The target was an ASCH domain-containing protein.

Target sequence: MDGLIIKKKWLDLIVNGKKTIEIRGSDTKKEGEKIYLLESGTHKIVATAVISATYPISCSDWSEEREEHCVDISYSDLKKRYKTPYAWVLSDVTPIKDIWYYKHPQGAVIWVKNVEVVNKN

Starting nanobody, numbered sequentially along the chain: QVQLVESGGGLVQAGGSLRLSCGASGTISRFFRMGWYRQASGKQRELVASILNDGGTTYADSVKGRFTISRDNAKNTVYLQMNSLKPEDTAVYYCKAVEYSSGGPYRYWGQGTQVTVSS

In silico complex, binder last:
Amino acid sequence: MDGLIIKKKWLDLIVNGKKTIEIRGSDTKKEGEKIYLLESGTHKIVATAVISATYPISCSDWSEEREEHCVDISYSDLKKRYKTPYAWVLSDVTPIKDIWYYKHPQGAVIWVKNVEVVNKN
Amino acid sequence: QVQLVESGGGLVQAGGSLRLSCGASGTISRFFRMGWYRQASGKQRELVASILNDGGTTYADSVKGRFTISRDNAKNTVYLQMNSLKPEDTAVYYCKAVEYSSGGPYRYWGQGTQVTVSS
């Protein structure tokens, strides 16, 4: 099962149900797949989720879905970061109650393929 | 075509209660998200509450503990129970529904129902 690397700030909002749309710079082919949510920098496996939809996010979508993406910047500023920003809709977010770690592959920044769960402490 | 129809608005005294409902008509699939927004005169429309198809809810801080959102997935209907109403809750309340498919989000709005809370 693959894992998506997310900064703790955003991952906390996803796990508590406030953030349902993750913003990325490209589409993904993993729509419909169950994935791990991986905390950036700590190598923790925090939850599982499904990417239930993806779409290029427009200026009107950005305004209409502020509560869902939780990102407090203008669409103009978003476009400075991403030529074509995408919304990845997350559903079935299930927190992992134990403390799980994964082996972080060198050079992984977005995806970890075939997440290797290492021993819990 | 999907049409959202709100009902349950009206005039109520402060401290009172109202229950809003919003039903979908036409050819519909089960919505990913349904919710309530409100717009007071001269103000921007704001989120009041939303509910996901999995039951997850979100509330505006100003209504937490007083308002409860719920949904009946079999009827594609969403409800807003409003208790301990205050004059600042006076607004037009709009139902919103969202579905996702390939090609992007599809968003639907109701025409609104007036809620007036008198002191």

All structures and binding changes were computed by a prediction model, and none was measured.

The F32W mutation reduced predicted affinity for the target. In the starting binder, F32 of CDR1 lay against target strand residues V89 and S91. The larger indole may have fitted poorly there, but the variant gave no reliable pose to inspect.

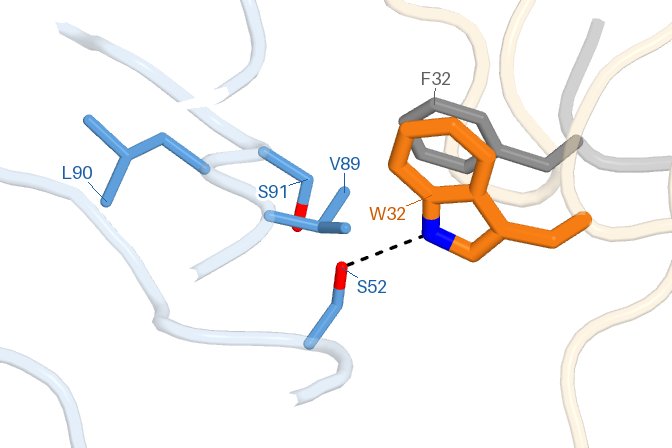
F32W beside target S52, V89, L90 and S91, with the old side chain gray, the new one orange and target residues blue. In every panel, a dashed line is a polar contact in that particular model; some don't hold up in repeat predictions, and the text doesn't count them.

Within the binder's CDR3, P105M/R107N greatly decreased predicted affinity. P105 had rested on target Y55 and D61, while R107 had formed salt bridges with target D61 and E65. The variant could not be placed with confidence, and the loss could not be assigned to either mutation.

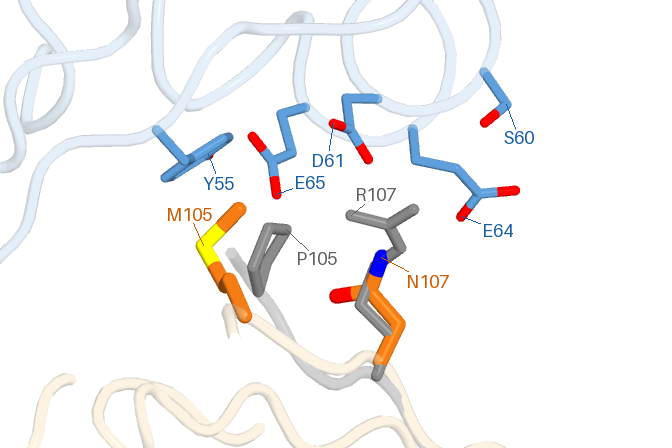
P105M/R107N laid onto the earlier pose, near target Y55, D61, E64 and E65.

Y100M/R107T was evaluated for binding, and the prediction was strongly unfavorable. Binder Y100, in CDR3, had covered target A53, Y55 and V89. The variant gave up both that ring and the arginine facing the target's acidic helix, either of which could have mattered. Its own contacts were uncertain.

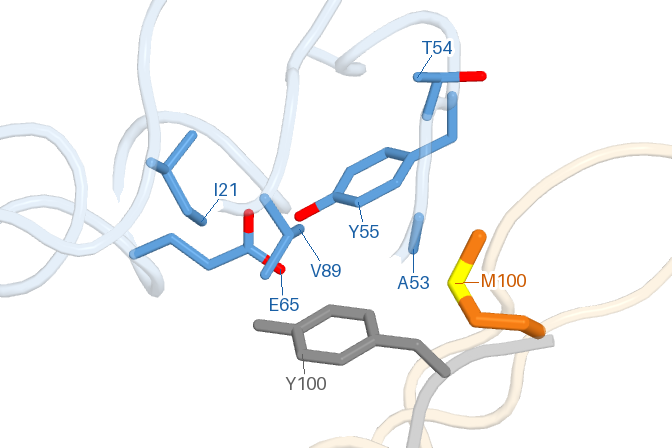
Y100M with target I21, A53, Y55, E65 and V89.

When Y100F/R107W was introduced, binding was predicted to weaken sharply, and no dependable pose emerged. Phenylalanine kept the ring at binder position 100 and lost only the hydroxyl, while tryptophan replaced a charged partner of target D61 and E65 with uncharged bulk. Their effects were not separated.

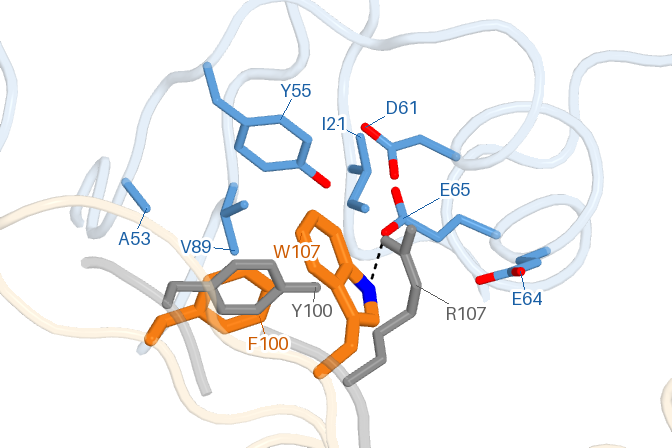
Y100F/R107W with target A53, Y55, D61, E64, E65 and V89.

The Y100G mutation reduced predicted affinity. Glycine left no side chain to cover target A53, Y55 and V89, so lost hydrophobic packing was a likely cause, although the new pose was unresolved.

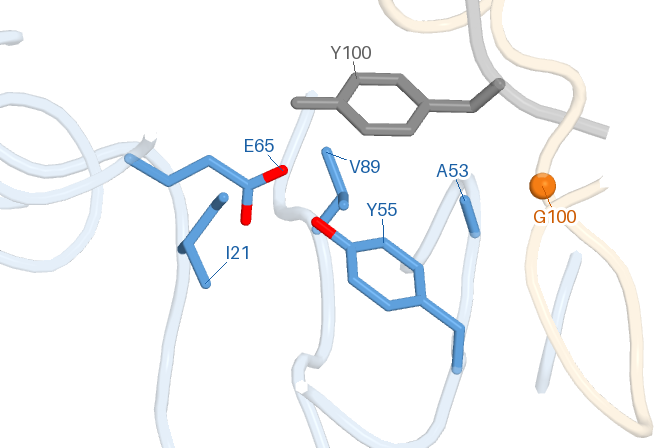
Y100G with target I21, A53, Y55, E65 and V89.

Within the binder, N53R/G104E decreased modelled affinity, leaving the starting design as the running best. N53 in CDR2 had made no consistent contact, and G104 in CDR3 had only grazed target Y55. These sparse contacts and the variant's uncertain placement did not explain the loss.

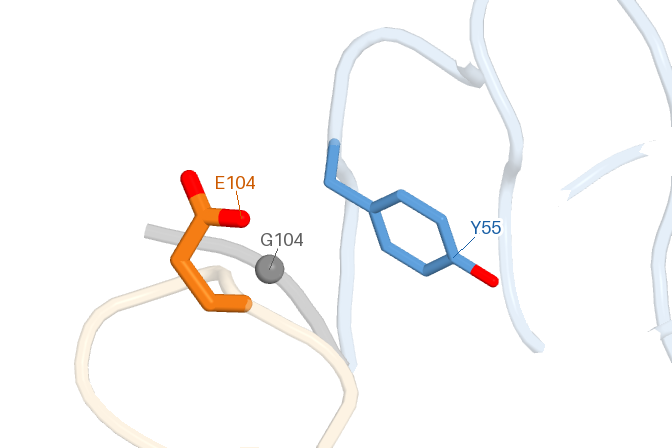
G104E beside target Y55.

For F32H, the binding prediction was strongly favorable, and the variant became the running best. Where phenylalanine had only packed against target V89 and S91, histidine lay against T20 and V89 and hydrogen-bonded to S91 and the L90 backbone. A compact polar ring appeared to suit this strand.

Elsewhere, binder Y37 reached target E67, binder K96 gained a salt bridge to target E68, and binder Y100 met target I21. Binder R33 lost its hydrogen bond to target T20.

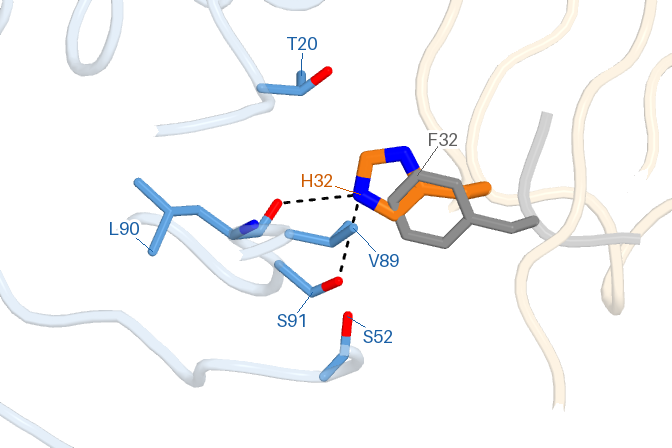
F32H with target T20, V89, L90 and S91.

When G104R was added, binding was predicted to improve greatly, and the mutation was carried forward. Like glycine, the arginine only brushed target Y55, and binder Y100 lost its contact with target I21. The contacts did not account for the gain.

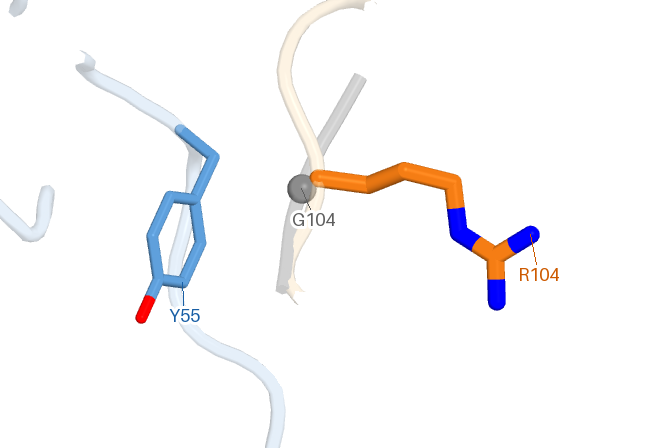
G104R beside target Y55.

The R107Y mutation was about neutral for predicted affinity and was not kept. Tyrosine replaced the salt bridges to target D61 and E65 with hydrogen bonds and still lay against E64 and E65. Binder K96 gained a salt bridge to target E64, and binder Y100 a hydrogen bond to target E65. These polar contacts may have compensated for the lost charge.

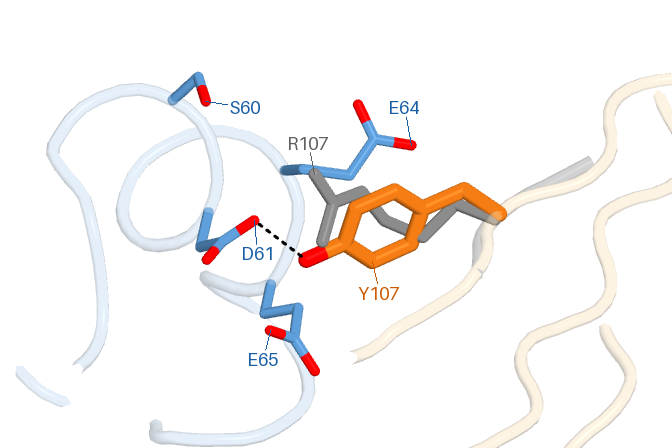
R107Y with target S60, D61, E64 and E65.

Within the binder, R33W/R104F greatly decreased predicted affinity and left the pose in doubt. R33 in CDR1 had formed a salt bridge with target E68, whereas R104 had scarcely reached target Y55. Losing that bridge was a plausible cause, but neither mutation was tested alone.

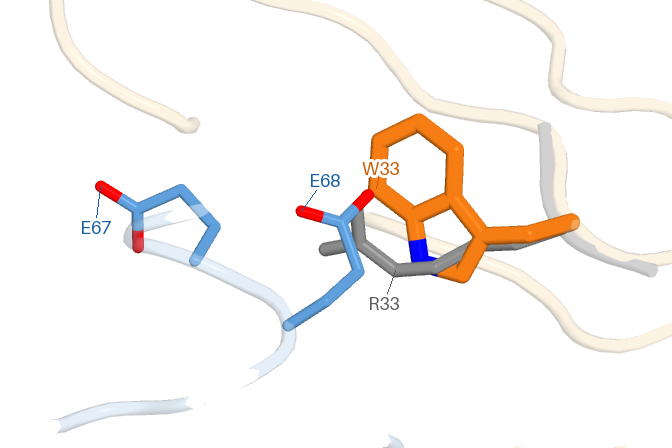
R33W laid onto the earlier pose, near target E67 and E68.

G56T/Y59Q was evaluated, and its computed effect on binding was favorable, so both mutations joined the running best. Neither CDR2 position had engaged the target consistently. Afterward, T56 lightly touched target N16 and G17, and Q59 grazed target K18. Polar side chains may have suited this polar stretch, but the contacts were faint and neither mutation could be credited alone.

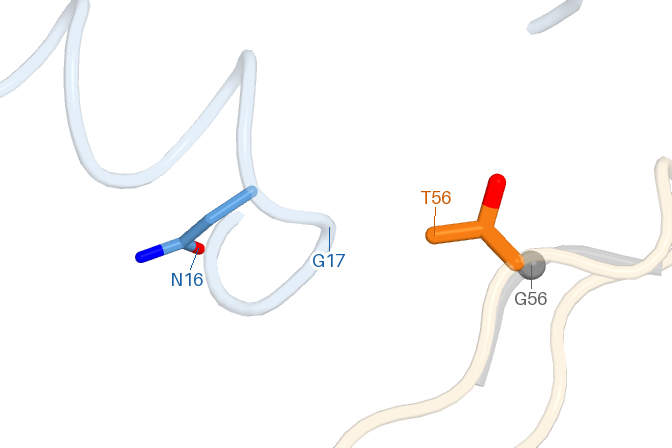
G56T beside target N16 and G17.

With Y100I introduced, binding was predicted to weaken greatly. Tyrosine had covered target A53, Y55 and V89, but isoleucine met target T20 in a shifted pose. Binder H32 left target V89, L90 and S91 and bonded to the G17 backbone, while binder R33 bonded to the backbones of target K18 and E67. A branched aliphatic side chain apparently could not hold the arrangement that the broad tyrosine ring had supported.

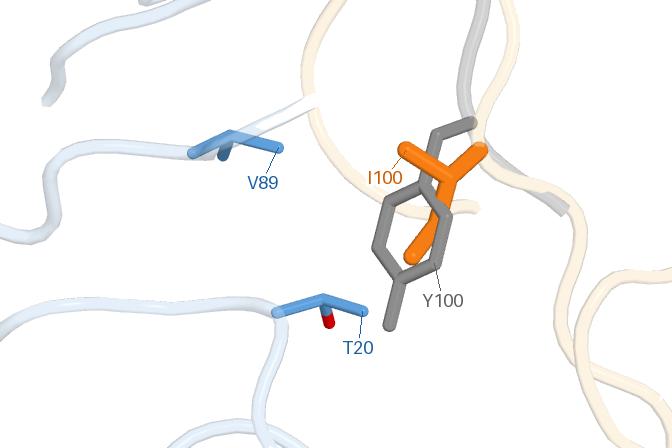
Y100I near target T20 and V89, with the old binder laid onto the new pose.

The H32F reversion reduced predicted affinity. Phenylalanine packed against target T20, V89 and S91 but could not make histidine's hydrogen bonds to S91 and the L90 backbone, supporting a role for those bonds. Binder P105 also lost contact with target E65.

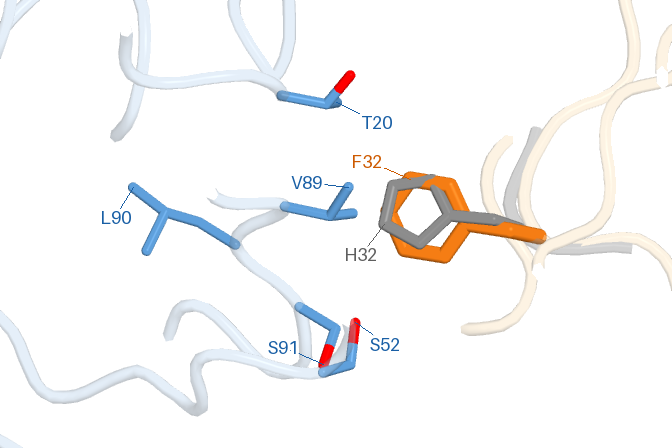
H32F with target T20, V89, L90 and S91.

Within the binder, R104Q left predicted affinity about the same, and R104 was retained. The marginal contact with target Y55 disappeared, as did the packing of binder P105 on target E65. The earlier gain at position 104 therefore seemed not to require a positive charge.

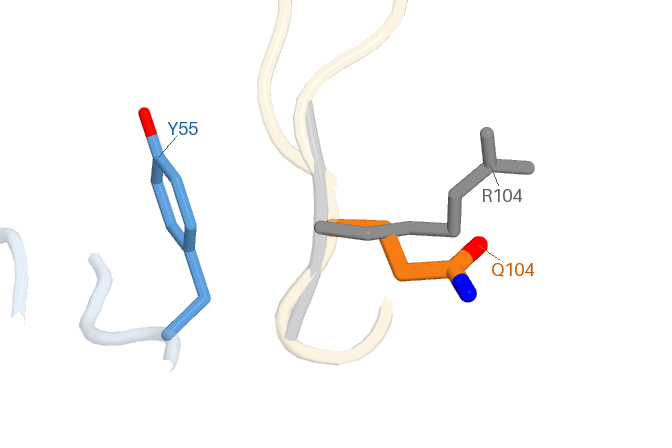
R104Q beside target Y55.

For L52Y, the binding prediction was strongly unfavorable. This CDR2 leucine had sat against target T20, whereas tyrosine met target K18 and the binder shifted. Binder Y37, V98 and Y100 made new contacts with target E67, E68 and T20, respectively, but binder H32 lost its hold on target V89, L90 and S91. The ring may have been too large for the space beside target T20.

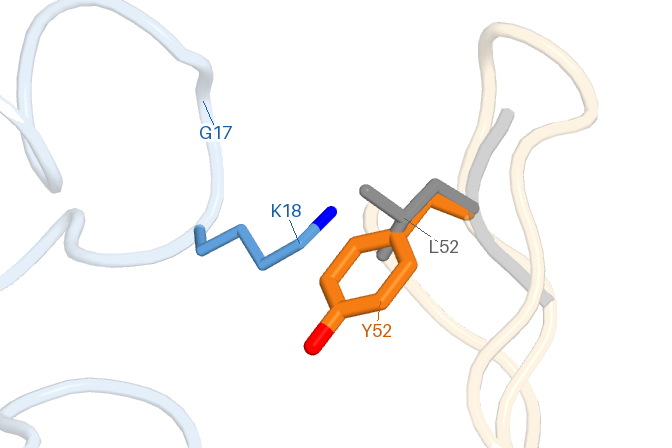
L52Y near target G17 and K18, with the old binder laid onto the new pose.

When H32Y was introduced, binding was predicted to weaken sharply. Tyrosine packed against target T20, V89 and S91 and kept the hydrogen bond to the L90 backbone, but lost the one to S91. Binder P105 also came away from target E65. A polar ring alone seemed insufficient, pointing to histidine's smaller size and bonding geometry.

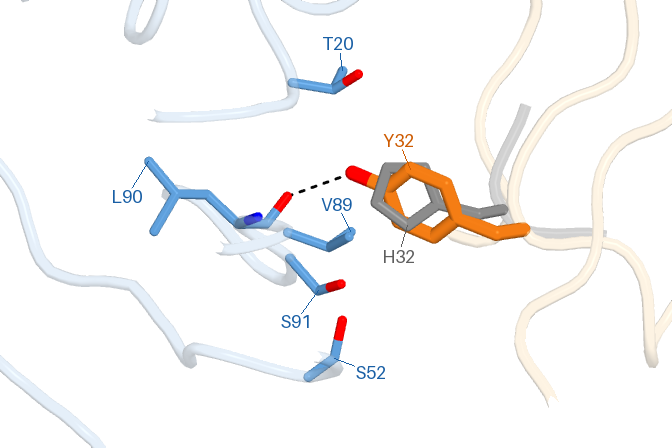
H32Y with target T20, V89, L90 and S91.

The overall best design carried F32H/G56T/Y59Q/G104R. It had a confidently modelled interface and was predicted to bind far better than the start.

Final sequence: QVQLVESGGGLVQAGGSLRLSCGASGTISRFHRMGWYRQASGKQRELVASILNDGTTTQADSVKGRFTISRDNAKNTVYLQMNSLKPEDTAVYYCKAVEYSSGRPYRYWGQGTQVTVSS

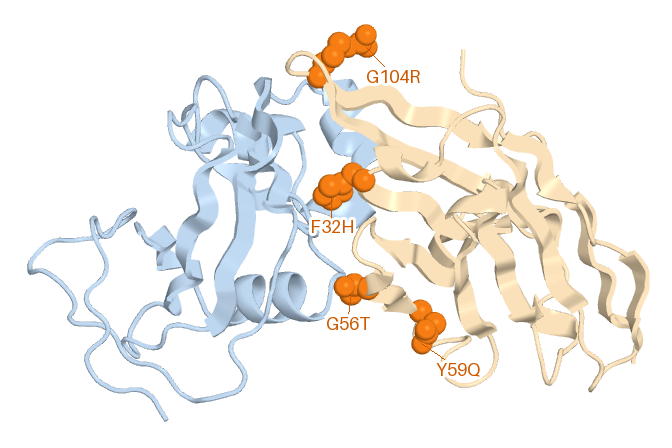
The final complex, with the target pale blue, the binder pale orange and side chains that differ from the start as orange spheres.

The predictions favored a binder with histidine at 32, hydrogen-bonding to target L90 and S91, tyrosine at 100, covering target A53, Y55 and V89, and leucine at 52, against target T20. Binder R33, K96 and R107 formed salt bridges to the target's acidic D61, E65 and E68 patch, although a hydrogen-bonding tyrosine served about equally at 107. Binder P105 added packing on target Y55 and E65, as did framework Y37 and L47 on target E67. At the binder's periphery, the predictions favored T56 with Q59, and arginine or glutamine at 104, for reasons the contacts left unclear.

They disfavored larger rings at binder position 32, tyrosine at 52, and glycine or isoleucine at 100. Paired mutations that removed R33 or R107, or combined N53R with G104E, also lowered predicted binding, with no single mutation established as the cause.